# Nanobody mutations against a Sphingomonadales DUF1659 domain-containing protein

Target, the DUF1659 domain-containing protein: MSELSFKIGAFNAETRAVSVTFTSGEIVHKRDVNAVLKADGSYDKTATKARVEEVAMGVAHKIDAGVITAAPADPAPSDD

Starting nanobody, numbered sequentially along the chain: QVQLQESGGGLVQAGGSLRLSCAASGGTDSNYVMGWFRQAPGKEREFVAASSWLGLFTYYADSVRGRFTISRDNAKNTVYLEMNSLKPEDTAVYYCAAQGDDGYFSVRPKDMDFWGQGTQVTVSS

The predicted pose of the binder on its target:
């Protein structure tokens, strides 16, 4: 079994999101998760962490099922 | 400074059950990844189970998946490990651990910032 880890990146005010990087062995899966904002419009880290935890359940399941896999090497950008 | 206190260890026959508890004190919130590790004599400490900050994400070592359940009660700053279908191979000192790094979930022992003293679990055949 490859140990799962994930890290929440800094809040991006333009996208109103955080980038989350999931790592399990050779798998590196990155996605944006919409941040939660406080009533004054500032970033709510605790509530955003709750949203990320829910996303992590889905990501972990997809890794176990083989739906999320290691990214291939950069493909040549071309049609046949 | 976070302090972790384990309880609930003991001697049990194979096939039996135990529930471990770990109470966190000295912190002002429940923003820690918390988990359980174990160490048998002559072996390195190994990961067993972990819970994210709010307990919505849980993660298990393959050797215990389906037999052990981690849960937490954030009002009490306490994490639990329910161990069922115990085997002699589960015999170890069980340590509670917490990671203080905000925004990082990891199950590697080196990433844990706080450790309890450990509680002995012995499973006889």
């Amino acid at each position: 079994m490859s140990e799962l880890s994930f890290k929440i990146g800094a809040f991006n005010a333009e996208t109103r999101a955080v980038s989350v990087t999931f790592t399990s062995g050779e798998i590196v899966h990155k996605r944006d998760v919409n941040a939660v904002l406080k009533a004054d419009g500032s970033y709510d880290k605790t509530a955003t962490k709750a949203r990320v935890e829910e996303v992590a359940m889905g990501v972990a399941h997809k890794i176990d099922a083989g739906v999320i896999t290691a990214a291939p090497a950069d493909p040549a950008p071309s049609d046949d | 400074q976070v302090q972790l206190q384990e309880s609930g260890g003991g001697l049990v026959q194979a096939g039996g059950s135990l529930r471990l508890s770990c109470a966190a004190s000295g912190g002002t919130d429940s923003n820690y990844v918390m988990g359980w590790f174990r160490q048998a004599p002559g072996k390195e400490r190994e990961f067993v189970a972990a819970s994210s900050w709010l307990g919505l994400f849980t993660y298990y070592a393959d050797s215990v998946r389906g037999r052990f359940t981690i849960s937490r009660d954030n009002a009490k700053n306490t994490v639990y490990l329910e161990m069922n279908s115990l085997k002699p191979e589960d015999t170890a000192v069980y340590y509670c651990a917490a990671q203080g790094d905000d925004g990082y979930f990891s199950v590697r022992p080196k990433d844990m910032d706080f450790w309890g003293q450990g509680t002995q679990v012995t499973v006889s055949s």

However believable they look, all structures and binding effects here are computed, not measured.

## CDR2 and CDR3 along the target's helices and strand

The first design carries L56A. The nanobody's Leu56, in CDR2, packs against the target's helical Ala50 and Glu53, and its backbone hydrogen-bonds to Glu53. The predicted binding verdict is neutral, so the starting design remains the running best. Alanine gives up Ala50, and neighboring Gly55 loses its bond to Glu53, but Ala56 still holds that glutamate, which may be enough.

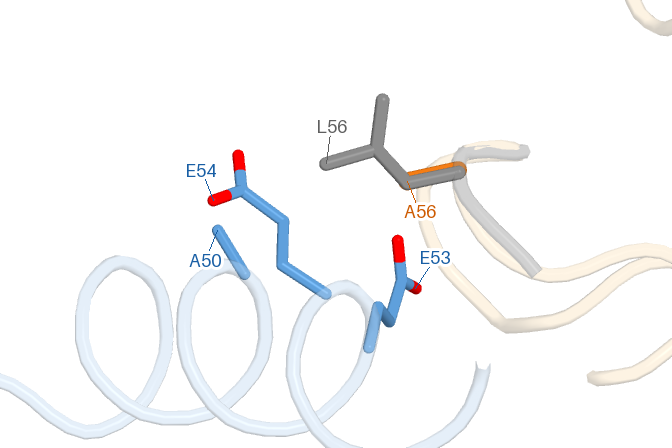
L56A near the target's Ala50, Glu53 and Glu54, with the old side chain gray, the new one orange and target residues blue. Here and below, any dashes link polar atoms that lie close in one sampled model; only those that persist from model to model count as bonds in the text.

Next come G55N, D102G and G103D. Gly55 hydrogen-bonds to the target's Glu53, while in CDR3, Asp102 forms salt bridges with Lys45 and Lys49 and Gly103 pairs backbones with Ile8. Per the model, the combination probably lowers affinity sharply. Asn55 only grazes Glu53, and Gly102 offers just a backbone bond to Lys49. Asp103 picks up Lys45, which apparently cannot compensate, though the mutations' effects are inseparable.

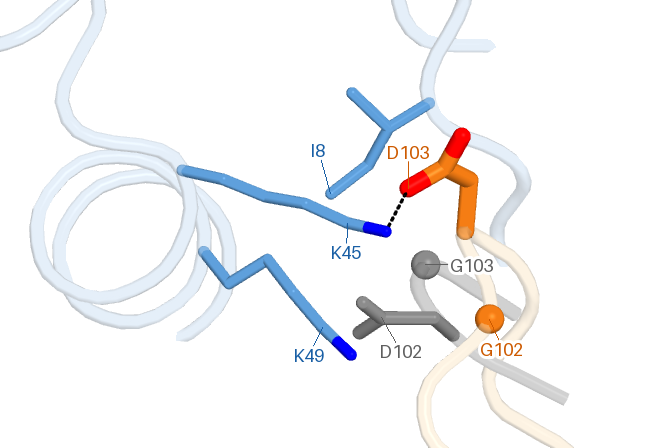
G103D and D102G beside the target's Ile8, Lys45 and Lys49.

G103Y alone puts a ring on the residue whose backbone bonds to the target's Ile8. Predicted binding deteriorates. Tyr103 keeps the bond and packs against Ile8, but the nanobody's Tyr59 loses some of its hold on Ser2 and Leu4. The bulky ring may nudge the nanobody out of position.

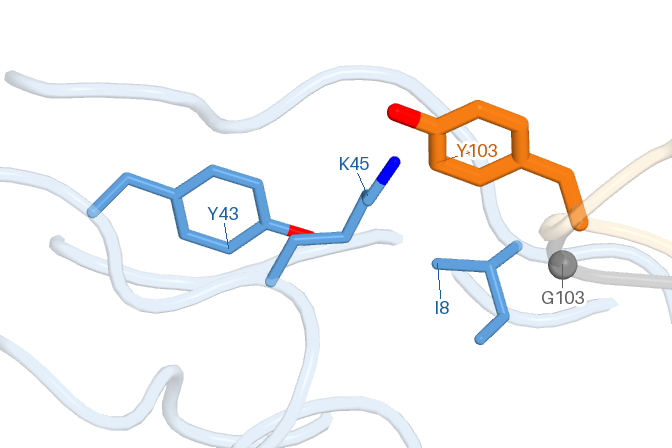
G103Y with the target's Ile8, Tyr43 and Lys45.

L54P replaces a CDR2 leucine that rests on the target's Ala50 and Glu53 and bonds to Glu53 through its backbone. This variant is expected to fall far short of the running best. Pro54 makes no lasting contact, and neighboring Trp53 leaves the target's Phe6 and Ile8. Proline has no amide hydrogen to donate and restricts the backbone, so it probably distorts the loop.

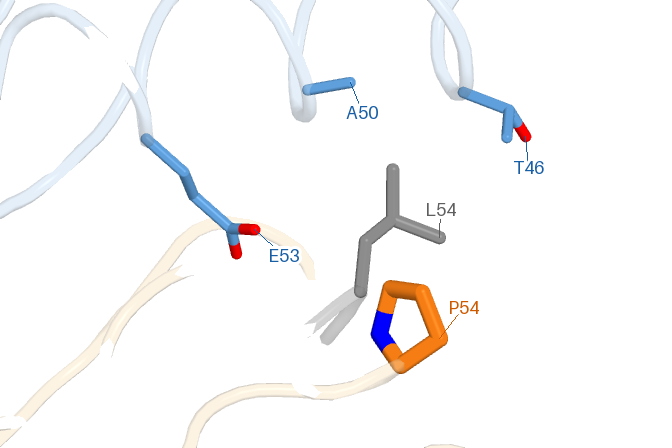
L54P near the target's Thr46, Ala50 and Glu53.

F105I alters a CDR3 residue that both packs on the target strand's Phe6 and pairs with its backbone. The modelled verdict is a greatly impaired binder. Ile105 still touches Phe6, but the backbone bond disappears and the nanobody shifts. A side chain that branches close to the backbone may fit here less well than a flat ring.

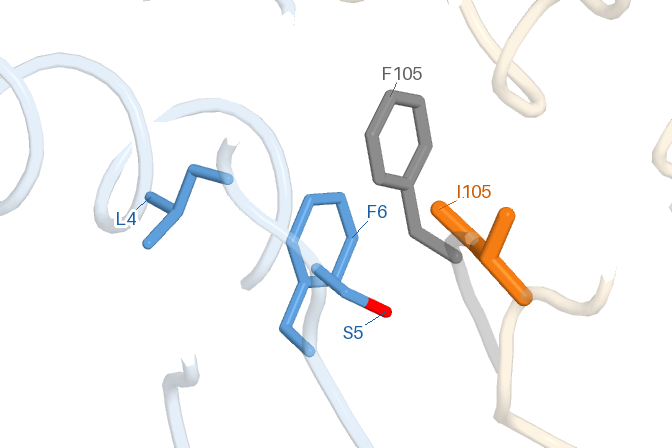
F105I against the target's Leu4, Ser5 and Phe6.

## Around the target's Phe6 and Glu53

The next design combines L54D, G55F and F57I. The backbones of Leu54 and Gly55 bond to the target's Glu53, while Phe57 lies between strand residues Leu4 and Phe6 and helix residues Glu53, Ala56, Met57 and Ala60. The predicted verdict is strongly unfavorable. No reliable binding arrangement emerges, so new contacts cannot be read. An acid beside Glu53 and the loss of the ring at 57 are both plausible causes.

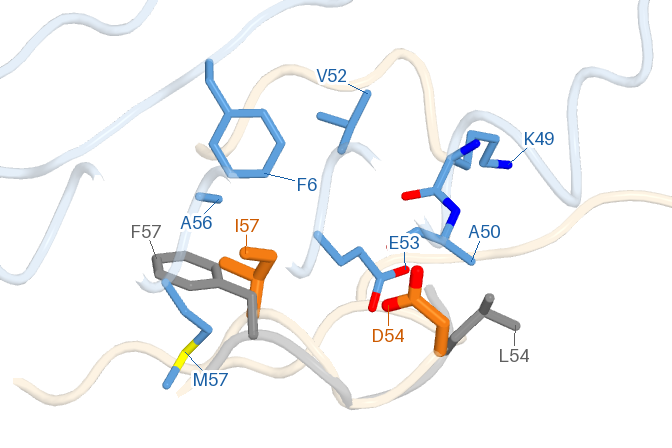
F57I and L54D overlaid on the earlier pose, with target residues including Phe6, Ala50, Glu53 and Met57.

W53R, G55D and F105K follow. The nanobody's Trp53 covers the target's Phe6, Ile8, Lys49 and Glu53, Gly55 bonds to Glu53, and Phe105 lies on Phe6. Per the model, affinity probably drops steeply. The nanobody's placement becomes uncertain, perhaps because charges replace rings over a largely nonpolar patch.

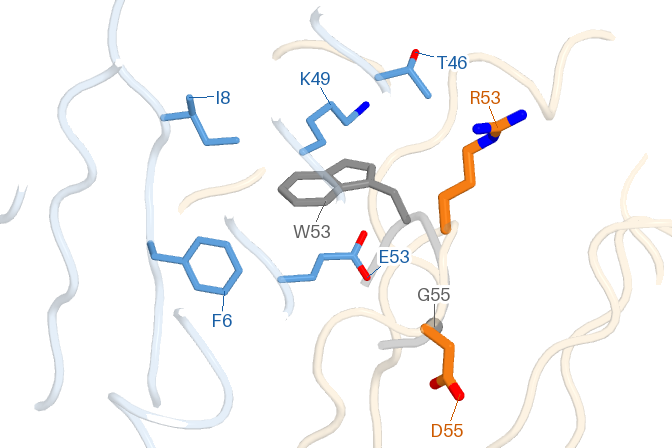
W53R and G55D overlaid on the earlier pose, near the target's Phe6, Ile8, Lys49 and Glu53.

F57D changes only the ring lying between the target's strand and helix. Computed binding deteriorates severely, with no dependable pose. This isolates position 57: aspartate probably cannot fill the hydrophobic space, and it would bring negative charge close to Glu53.

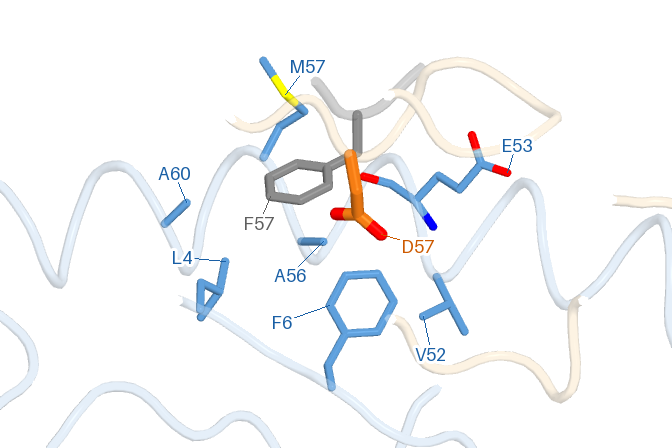
F57D overlaid on the earlier pose, among target residues including Leu4, Phe6, Glu53 and Met57.

Another design joins L54Y, G55P and Y59F. Leu54 and Gly55 hold the target's Glu53, while Tyr59 packs on Met1, Glu3 and Leu4 and hydrogen-bonds to the backbone of Ser2 and Leu4. The variant is expected to trail the running best by a wide margin. The model cannot place it with confidence. Proline may disrupt the turn, and phenylalanine lacks tyrosine's hydroxyl, but neither is tested alone.

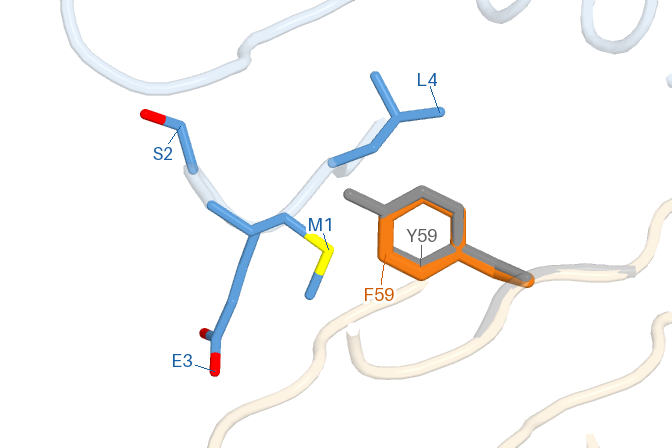
Y59F overlaid on the earlier pose, beside the target's Met1, Ser2, Glu3 and Leu4.

L56I revisits the leucine on the target's Ala50 and Glu53. The predicted verdict is an improved binder, and it becomes the running best. Ile56 keeps those contacts and reaches the target's Glu54, while Phe57 gains a backbone bond to Glu53 and Tyr104 touches Ser5. Since alanine is tolerated here, the gain probably reflects isoleucine's shape settling the loop more than bulk alone.

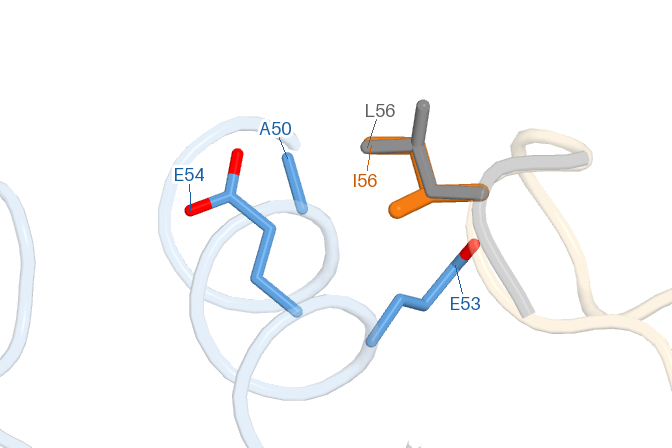
L56I against the target's Ala50, Glu53 and Glu54.

## The lysine patch and the edges of the interface

F57Q, D102Y and S106T are added to the L56I design. Phe57 bridges the target's strand and helix, Asp102 pairs with Lys45 and Lys49, and Ser106 only brushes Leu4 and Ser5. The computed verdict is heavily unfavorable. No trustworthy pose is found. Losing Phe57 could suffice, judging by F57D, though removing the acid may contribute.

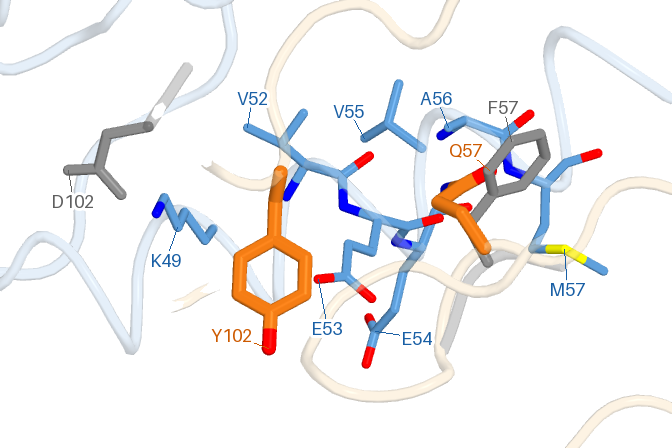
F57Q and D102Y overlaid on the earlier pose, with target residues including Lys49, Glu53, Ala56 and Met57.

S52G, Q99L and G103D come next. Ser52 packs on and hydrogen-bonds to the target's Glu53, Gln99 has no stable target contact, and Gly103 pairs with Ile8. Per the model, this set probably boosts affinity, and it joins L56I in the running best. Asp103 keeps the backbone pairing and adds a salt bridge to Lys45, and Val107 gains a backbone bond to Leu4. Gly52 nearly lets go of Glu53, Gly55 loses its bond there, and Leu99 stays off the target.

Unlike the earlier G103D design, this one retains Asp102 and Gly55. Neighboring acids may suit the target's lysines, but no single mutation can take the credit.

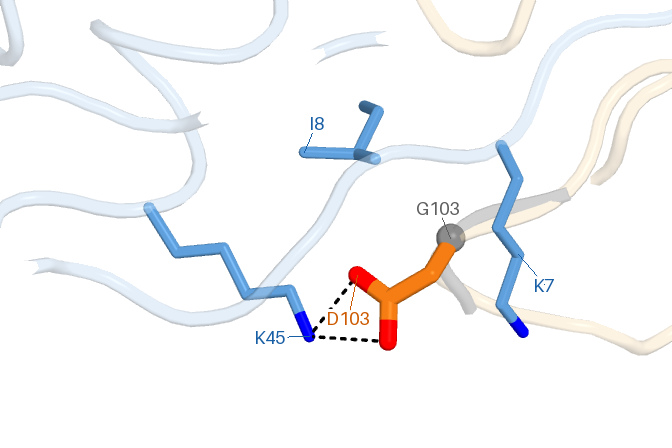
G103D beside the target's Lys7, Ile8 and Lys45.

Y59M replaces a tyrosine that now packs on the target's Leu4 and Ala60. Predicted binding remains comparable, and the mutation is not kept. Met59 touches Glu3 and Leu4, and the framework's Phe47 reaches Glu3, perhaps offsetting lost contacts with Ala60 and a lost salt bridge between the nanobody's Arg65 and the target's Asp64.

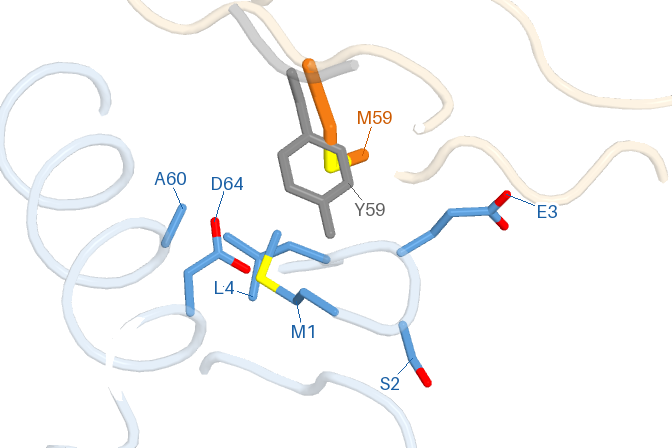
Y59M near target residues including Glu3, Leu4, Ala60 and Asp64.

Y104S removes a CDR3 ring lying along the target's Ser5, Phe6 and Lys7. The variant is expected to roughly equal the running best, which stands. Ser104 hardly reaches the strand, and Val107 loses its bond to Leu4. The contacts do not explain why this costs so little.

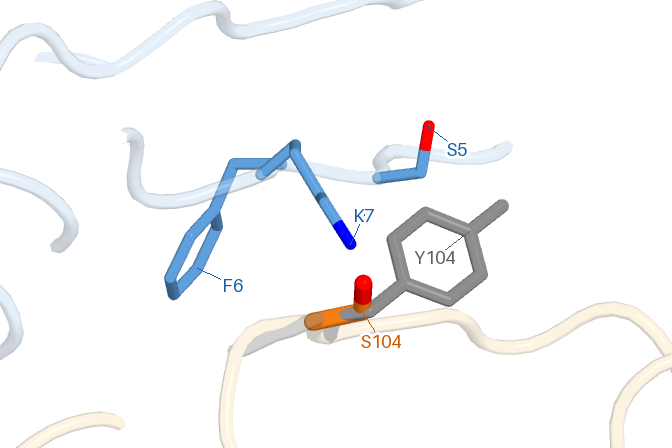
Y104S along the target's Ser5, Phe6 and Lys7.

L54Y on its own enlarges a residue now resting on the target's Thr46, Lys49 and Ala50. The modelled verdict is an equivalent binder, so leucine stays. Tyr54 preserves that packing and the backbone bond to Glu53, and also leans on Glu53. This tolerance suggests that G55P or Y59F drove the earlier L54Y design's decline.

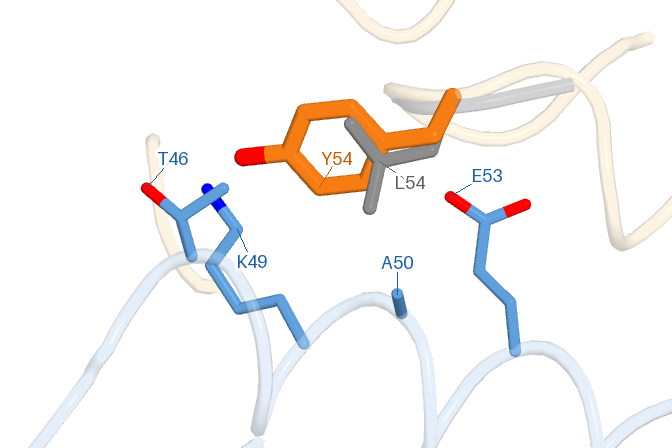
L54Y against the target's Thr46, Lys49, Ala50 and Glu53.

G55S, S106W and R108E change a glycine that now skims the target's Glu53, a serine brushing Leu4 and Ser5, and an arginine packed on Glu3. The predicted verdict is strongly unfavorable. The pose is unresolved, so any cause is tentative: Glu108 may repel Glu3, tryptophan may crowd the strand, or the turn may need glycine.

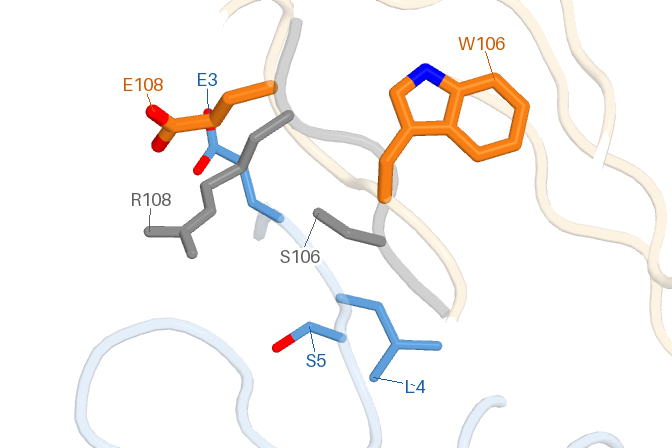
S106W and R108E overlaid on the earlier pose, near the target's Glu3, Leu4 and Ser5.

## What the target wants from a binder

The best design overall carries S52G, L56I, Q99L and G103D. It is predicted to bind far better than the start, with a confidently modelled interface.

Final sequence: QVQLQESGGGLVQAGGSLRLSCAASGGTDSNYVMGWFRQAPGKEREFVAASGWLGIFTYYADSVRGRFTISRDNAKNTVYLEMNSLKPEDTAVYYCAALGDDDYFSVRPKDMDFWGQGTQVTVSS

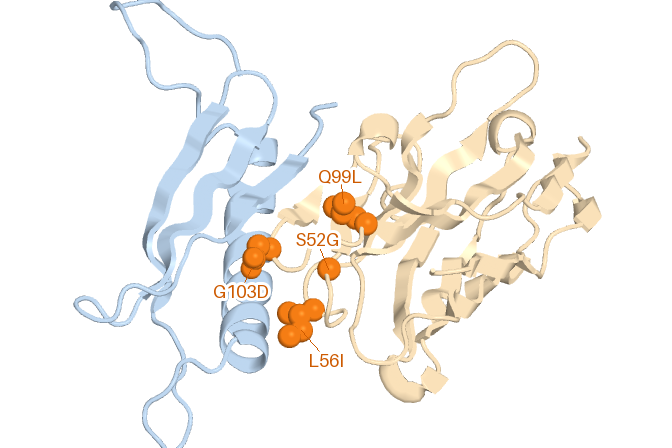
The final complex, with the target pale blue, the nanobody pale orange and side chains that differ from the start as orange spheres.

The predictions favor a CDR2 whose backbone at 53, 54, 56 and 57 hydrogen-bonds to the target's Glu53. They favor Phe57 between strand and helix, isoleucine at 56, and leucine or tyrosine at 54. Trp53 covers the target's Phe6 and Ile8, though it is never changed alone.

In CDR3, they favor backbone pairing with the target's strand through positions 103, 105 and 107, with phenylalanine at 105. Aspartates at 101, 102 and 103 complement the target's Lys7, Lys45 and Lys49. Positions 59 and 104 appear more forgiving, accepting methionine and serine respectively.

The predictions disfavor proline at 54, aspartate at 57, tyrosine at 103 and isoleucine at 105. Every design that replaces Gly55 or Asp102 also fares much worse, always alongside other mutations, so keeping both is the cautious choice.